# Reading an interface: a helical minibinder on an archaeal Toprim protein

The starting design is a 67-residue minibinder that lays two helices against its target, a Toprim domain-containing protein from Archaea.

Target sequence: MSTRDGLPDWVDERARRAGPPDREIRFRAAAKAIAESILRNRPSKGAPDCPVVVEGIKDERALRVLGFSGTIEKVNRGWDRSRLVAYLYGTYGTRNIIDRGPSLILLMDWDRTGGRIQTNLRDRLMALDVPVDEDLRRVLLRVMKPEGRTVESLAPHAKSLAPMIEEQLEARG

Starting design: MTEDERLKEIHEEVLKQLAFLQRMARQLEEEGQSEESVEFFRERARVKEGKAELWKEKVEEQERADQ

Co-folded model of the target and the binder:
């Protein structure tokens, strides 16, 4: 059992593949995307109040822990897909009325089932000329897979993410 | 576009969204849907109504400032 600089081999392997610097870089990228979405989601006077659409209640709870304070809509509410899409379209329109960006942040889990729901909702909403904001999901899929593949799975990492999110919010404020 | 026009457009869009939610609540009630389903739309409408009042105030404030 050989080591570099007196450390066990498994330390070298872990540092090479997913060591602390790599994880910190990933978490900072996640925190940046999360903070950008938190700002779009804020319900306060003059803020966009752009809803985030997630699969279920545990996902909503995870987003609240991360600092989302605005509207969070859930796919799993006992409605068929057509009714959900009509509701989102009628309630939020095609563009956010404050910032003119996409009227919805669409954030399904980044597992197989979540991907199917994401694509189905995107396609149905695009057919109504509703572009959706998928940037948050895209970043989380890219950088948070090692930690989990669900919005719910972000909650255990809130302690690590929160200071990075706060730093991003302060820089933009 | 002037700030007055922008604020009026926001207020009008909020009113359209409010009207939609109110229509959905009425339609579900007329169809005999569950009280929970009707109340969901009524609650969303109450939230939107608060926003409509907020933006109405902003429009009125801008009109006074433009005098």
């Amino acid at each position: 059992m050989s080591t570099r600089d007196g450390l066990p081999d498994w330390v070298d392997e872990r540092a090479r593949r997913a060591g602390p610097p790599d994880r910190e870089i990933r978490f900072r990228a996640a925190a940046k995307a999360i903070a950008e979405s938190i700002l779009r989601n804020r319900p306060s006077k003059g803020a966009p109040d752009c809803p985030v659409v997630v699969e279920g209640i545990k996902d909503e709870r995870a987003l609240r822990v991360l600092g989302f304070s605005g509207t969070i809509e859930k796919v799993n509410r006992g409605w068929d897909r057509s009714r959900l899409v009509a509701y989102l379209y009628g309630t939020y329109g095609t563009r956010n009325i404050i910032d003119r960006g996409p009227s919805l942040i669409l954030l399904m889990d980044w597992d197989r089932t979540g991907g199917r729901i994401q694509t189905n909702l995107r396609d149905r909403l695009m057919a109504l000329d509703v572009p959706v904001d998928e940037d948050l999901r895209r970043v989380l899929l890219r950088v948070m897979k090692p930690e989990g593949r669900t919005v719910e799975s972000l909650a255990p990492h809130a302690k690590s993410l929160a200071p990075m999110i706060e730093e991003q919010l302060e820089a933009r404020g | 576009m002037t700030e007055d026009e922008r604020l009026k457009e926001i207020h009008e869009e909020v009113l359209k969204q409010l009207a939609f939610l109110q229509r959905m609540a009425r339609q579900l009630e007329e169809e005999g849907q569950s009280e929970e389903s009707v109340e969901f739309f009524r609650e969303r409408a109450r939230v939107k109504e608060g926003k409509a009042e907020l933006w109405k105030e902003k429009v009125e404030e801008q009109e006074r400032a433009d005098q």

On binder helix 1, Ile10 and Glu13 meet a target loop at Ile97, while Gln17, Phe20 and Leu21 cover a target helix from Tyr87 to Tyr92. On helix 2, Phe40 and Phe41 sit against the target's Trp79 and Tyr87, and Arg44 and Lys51 form salt bridges with its Glu73 and Asp49, respectively. Farther along, Leu54 and Trp55 reach the target loop holding Lys45 and Gly46.

All structures here are computed, and every effect on binding is judged from how a prediction model scores the interface, not from measurement. Each variant is compared with its parent, the best design up to that point.

## 1. Q17N

Gln17, on binder helix 1, rests against the target's Thr91 and Tyr92. Shortening it to asparagine gives a variant that is far inferior by the score. The binder can no longer be placed with confidence, so there are no new contacts to read. Since the amide is retained, glutamine's reach may be what matters.

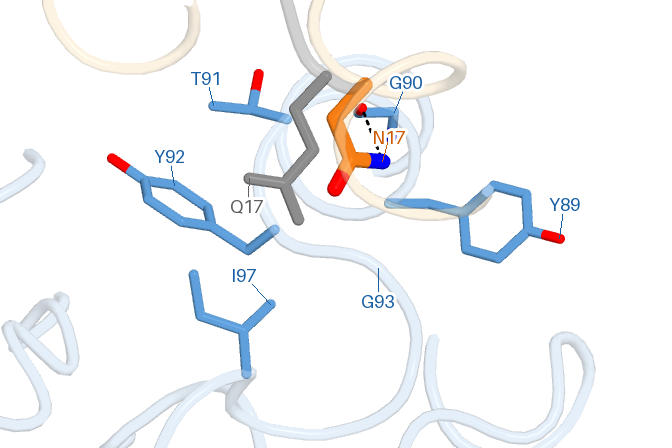
Q17N near target Thr91 and Tyr92, with the old side chain in gray, the new one in orange and target residues in blue. Each close-up shows one of several predicted models, with close polar atoms joined by dashes; the description keeps to bonds found in a majority of the models.

## 2. L21N

One turn along, L21N replaces a leucine that touches target Thr91 with a polar residue of similar size. The calculation strongly disfavors it, and no reliable pose emerges. Leucine probably offers a nonpolar surface to threonine's methyl group, where an amide would shed water without finding a good partner.

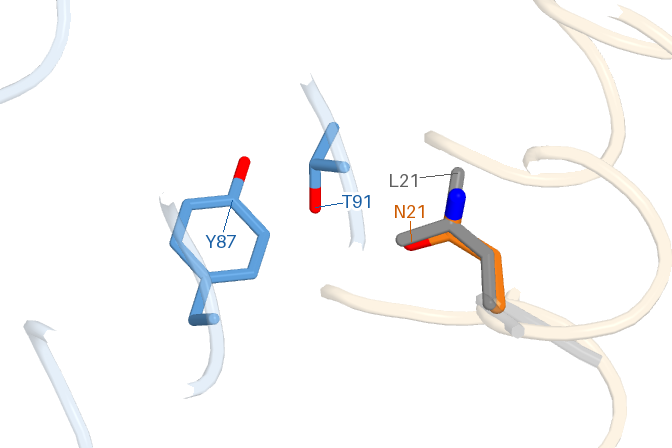
L21N beside target Tyr87 and Thr91, with the variant laid onto the parent's pose.

## 3. F40Y

Phe40, on binder helix 2, nestles among the target's Arg77, Trp79 and Tyr87, and this mutation adds a hydroxyl to its ring. By the score, the variant is far inferior.

Tyr40 keeps that packing and hydrogen-bonds to target Glu73, Arg77 and Tyr87. The binder's Arg44 also gains a hydrogen bond to target Tyr92 and escapes the like charge of Arg77. These contacts do not explain the result, though burying a hydroxyl may cost more than its bonds repay.

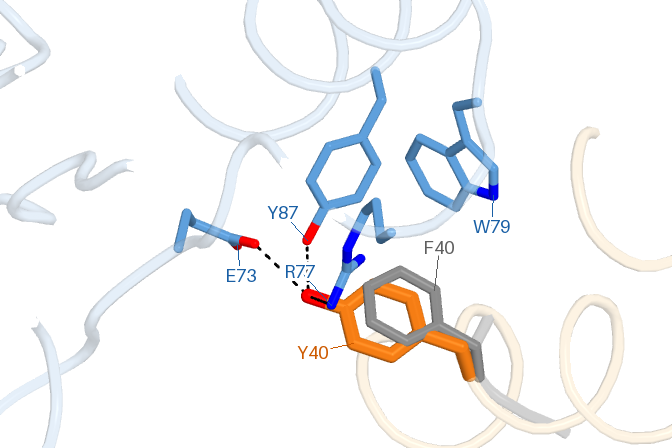
F40Y among target Glu73, Arg77, Trp79 and Tyr87.

## 4. F20R

F20R puts arginine on helix 1 in place of a ring that lies across target Tyr87, Gly90 and Thr91. It is heavily disfavored by the calculation, and the binder's position becomes uncertain. Glycine leaves the target helix's backbone exposed, and a flat ring plausibly covers that patch better than a flexible, charged chain.

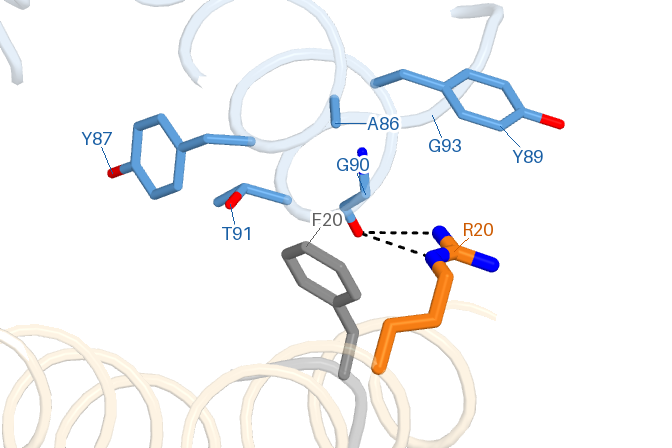
F20R facing target Tyr87, Gly90 and Thr91.

## 5. F40S

The binder's Phe40, with its contacts to target Arg77, Trp79 and Tyr87, now becomes a small serine. This variant is far inferior to the parent by the score and has no dependable pose. Together with F40Y, it suggests that the site needs both bulk and nonpolar character.

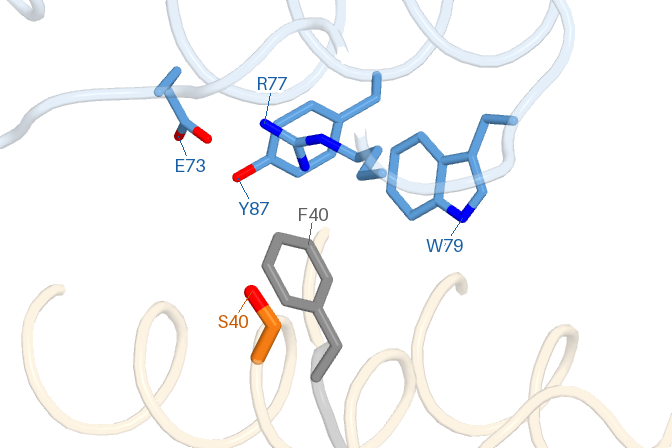
F40S with target Arg77, Trp79 and Tyr87.

## 6. Q17I

Isoleucine takes the place of binder Gln17, which packs against target Thr91 and Tyr92. The calculation disfavors the mutation by a wide margin and yields no trustworthy placement. Isoleucine and asparagine differ in polarity, but both are shorter than glutamine and branch closer to the backbone, so length and shape are the likelier issue.

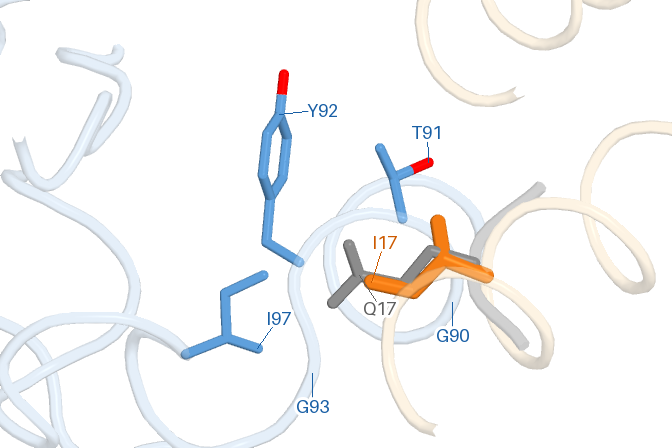
Q17I next to target Thr91 and Tyr92.

## 7. L28F

Leu28, late in binder helix 1, only grazes the target's Arg83. With phenylalanine there, the variant is superior by the score. Phe28 packs against Arg83, probably because the larger ring spans the gap and gives arginine a flat face to lie on. L28F is carried forward in the new parent.

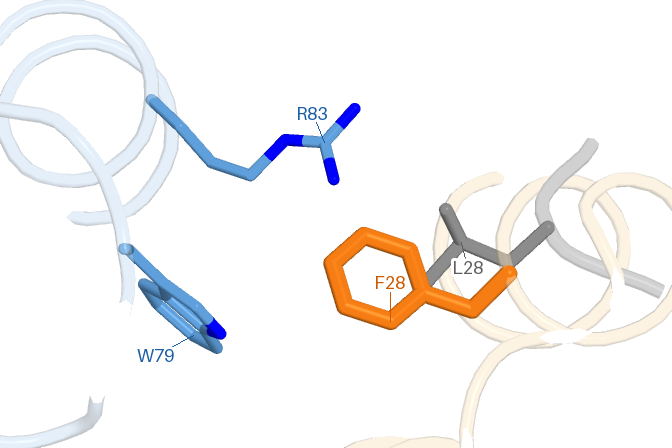
L28F alongside target Trp79 and Arg83.

## 8. L54Y

At the other end of the interface, L54Y changes a helix 2 leucine that contacts target Lys45. The calculation favors this variant. Tyr54 covers both Lys45 and Gly46, and its binder neighbor Trp55 gains a hydrogen bond to the Lys45 backbone. A broad ring seems to suit this loop better than leucine does. The parent now carries L28F and L54Y.

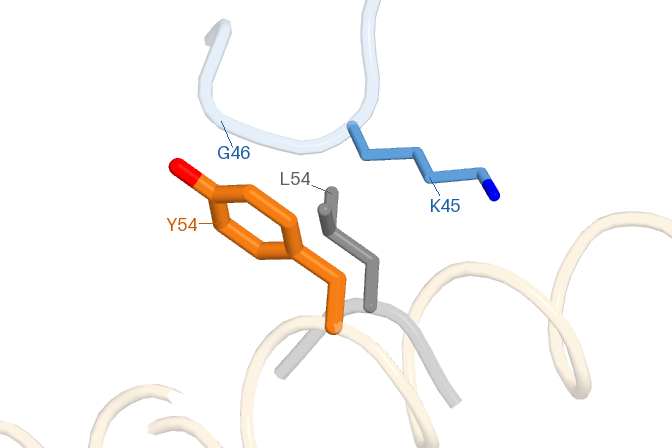
L54Y at target Lys45 and Gly46.

## 9. R44M

Arg44, on binder helix 2, forms a salt bridge with target Glu73 and a hydrogen bond with Tyr87, but sits near the positive charge of Arg77. Exchanging it for neutral methionine proves far inferior by the score.

Met44 settles against target Tyr87 and Gly90, the polar links disappear, and binder Phe40 loses contact with target Arg77. The new packing may disturb the neighboring cluster, an effect this variant cannot separate from the loss of arginine's bonds.

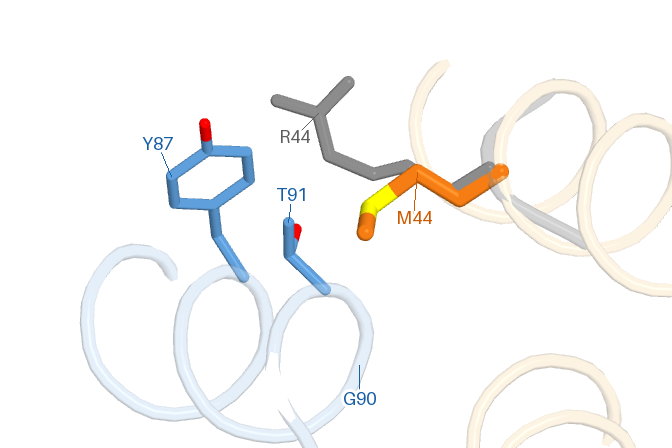
R44M near target Tyr87, Gly90 and Thr91, with the parent binder laid onto the new pose.

## 10. F41R

Binder Phe41 leans on the rings of target Trp79 and Tyr87, and here it becomes arginine. The mutation is strongly disfavored by the calculation.

Arg41 touches and hydrogen-bonds to Tyr87, but leaves Trp79 and brings its charge close to target Arg77. Binder Arg44 is no longer near Arg77, while Phe40 loses its packing on both Arg77 and Tyr87. A charge in this largely nonpolar cluster probably unsettles the whole patch.

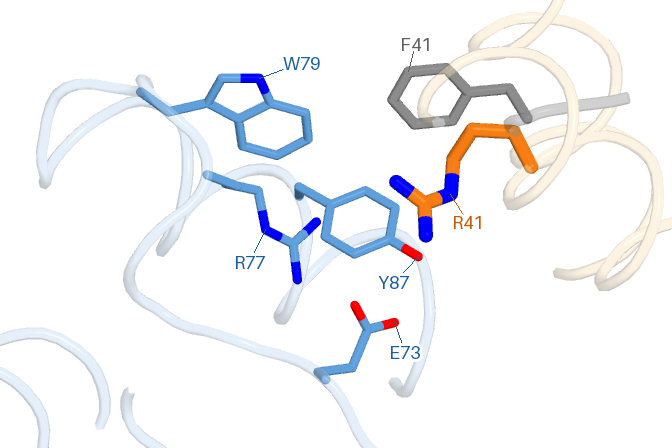
F41R amid target Arg77, Trp79 and Tyr87.

## 11. R44W

R44W swaps the binder arginine that bonds to target Glu73 and Tyr87 for a bulky tryptophan. The score marks it as far inferior. Trp44 still hydrogen-bonds to Tyr87 and packs against target Tyr87, Thr91 and Tyr92, yet binder Phe40 again parts from target Arg77. As with methionine, a large hydrophobic group may make its own contacts at a neighbor's expense.

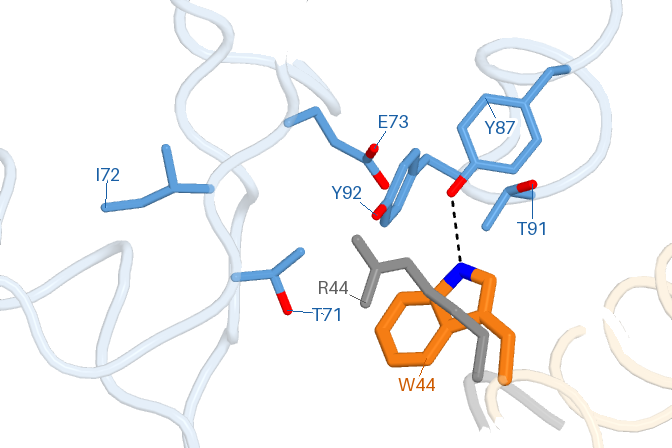
R44W with target Glu73, Tyr87, Thr91 and Tyr92.

## 12. F41L

Leucine now replaces binder Phe41 against target Trp79 and Tyr87. This variant is favored by the calculation.

Leu41 keeps both partners. Elsewhere, the binder's Leu21 and Met24 gain contact with Tyr87, and its Ser37 hydrogen-bonds to Trp79. In exchange, binder Phe20 leaves target Thr91, and Trp55 loses its bond to the target's Lys45 backbone. A smaller side chain that is still nonpolar probably lets both helices settle around the target's rings. F41L joins L28F and L54Y in the parent.

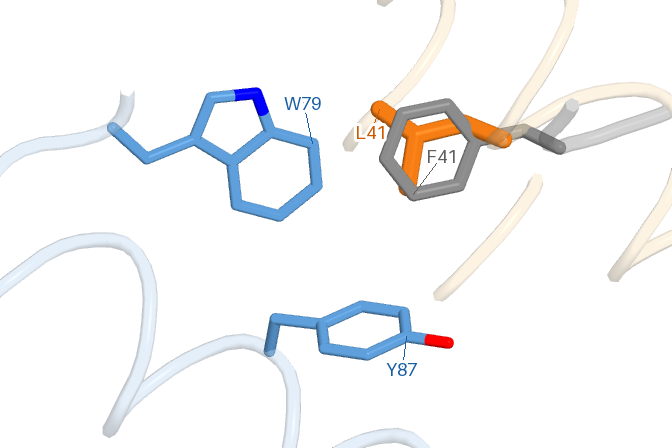
F41L against target Trp79 and Tyr87.

## 13. R44V

In this parent, Arg44 still bonds to target Glu73 and Tyr87, though it is no longer close to Arg77. Mutating it to valine leaves the score about level.

Val44 merely brushes target Tyr87 and Thr91, so the salt bridge appears dispensable here. Valine may be small enough to avoid the disturbance suspected for methionine and tryptophan, although those were tested before F41L, which clouds the comparison. The parent keeps Arg44.

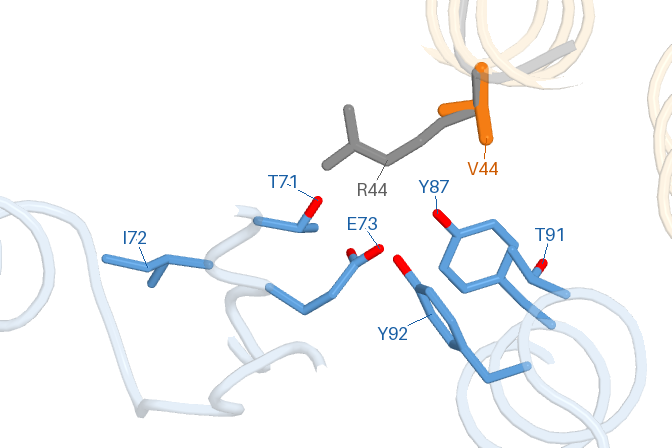
R44V near target Glu73, Tyr87 and Thr91.

## 14. E31Y

Glu31, at the end of binder helix 1, makes a salt bridge with target Arg83, and E31Y substitutes an uncharged ring. The calculation has no clear preference. Tyr31 finds no lasting contact with the target, which suggests the bridge adds little, as is common for charge pairs exposed to water. Glu31 stays.

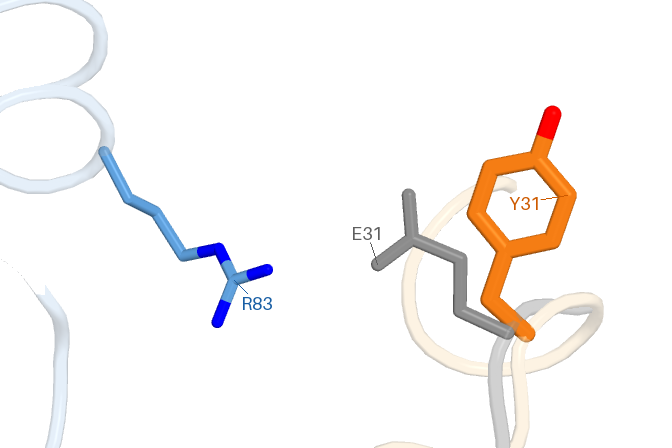
E31Y beside target Arg83.

## 15. F20M

Binder Phe20 now lies on target Tyr87 and Gly90, and methionine offers a slimmer nonpolar alternative. The variant is inferior by the score. Met20 keeps Gly90 but loses Tyr87. Taken with F20R, this implies that the ring's shape matters as well as its hydrophobicity, and Phe20 remains.

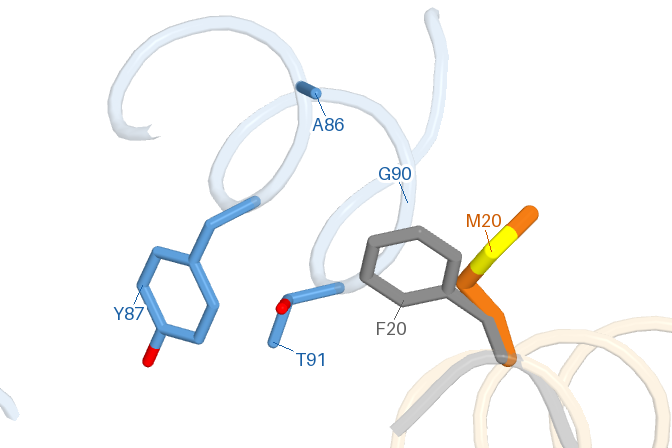
F20M over target Tyr87 and Gly90.

## 16. Y54W

Y54W enlarges the binder ring that covers target Lys45 and Gly46. By the score, variant and parent are roughly equal. Trp54 touches the same residues, so tyrosine probably already covers what this loop offers. The parent retains Tyr54.

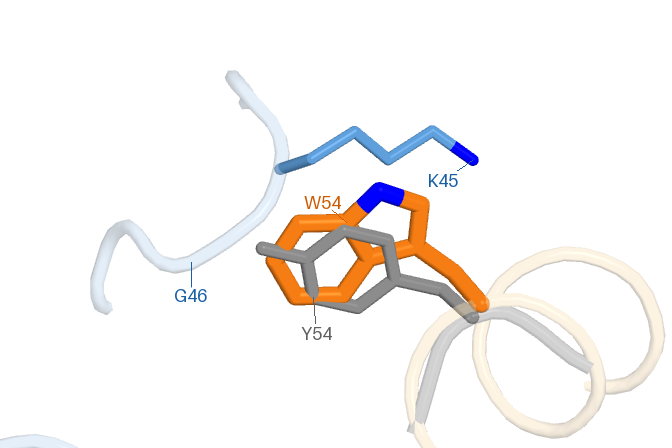
Y54W against target Lys45 and Gly46.

## The best design and what the target wants

The best design is variant 12, which combines L28F, F41L and L54Y. It is far superior to the start by the score, and its interface is predicted with confidence.

Final sequence: MTEDERLKEIHEEVLKQLAFLQRMARQFEEEGQSEESVEFLRERARVKEGKAEYWKEKVEEQERADQ

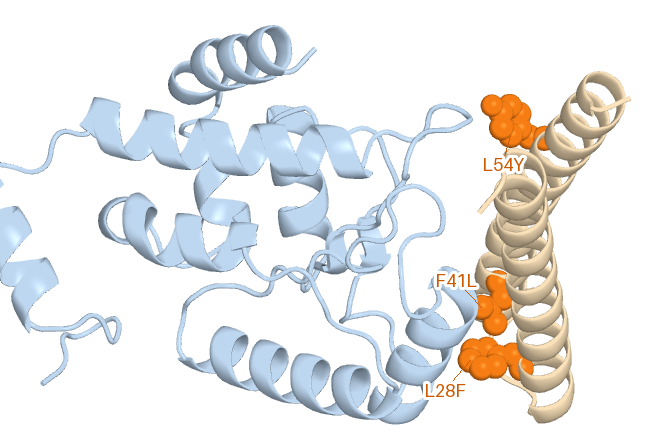
The whole final complex, with the target in pale blue, the binder in pale orange and side chains that differ from the start as orange spheres.

The predictions favor a nonpolar core fitted around the target's Trp79 and Tyr87. On the binder, that means phenylalanine at 40, leucine at 41 and 21, and phenylalanine at 20 spanning target Tyr87 and Gly90. Beside this core, binder position 17 does best with glutamine, apparently for its reach toward target Thr91 and Tyr92.

At the edges, the calculation prefers aromatic rings to leucine: phenylalanine at binder position 28, which in the final design touches target Arg83 and Trp79, and tyrosine or tryptophan at 54 over target Lys45 and Gly46. The salt bridges from binder Glu31 and Arg44 can each be given up in the final design with little predicted change.

The choices to avoid, according to these predictions, are arginine at binder positions 20 and 41, a hydroxyl-bearing residue at 40, a polar amide at 21, shorter branched side chains at 17, and large hydrophobic ones at 44. Extra contacts alone are a poor guide here, and the favored designs keep the packing around the target's Trp79 and Tyr87 intact.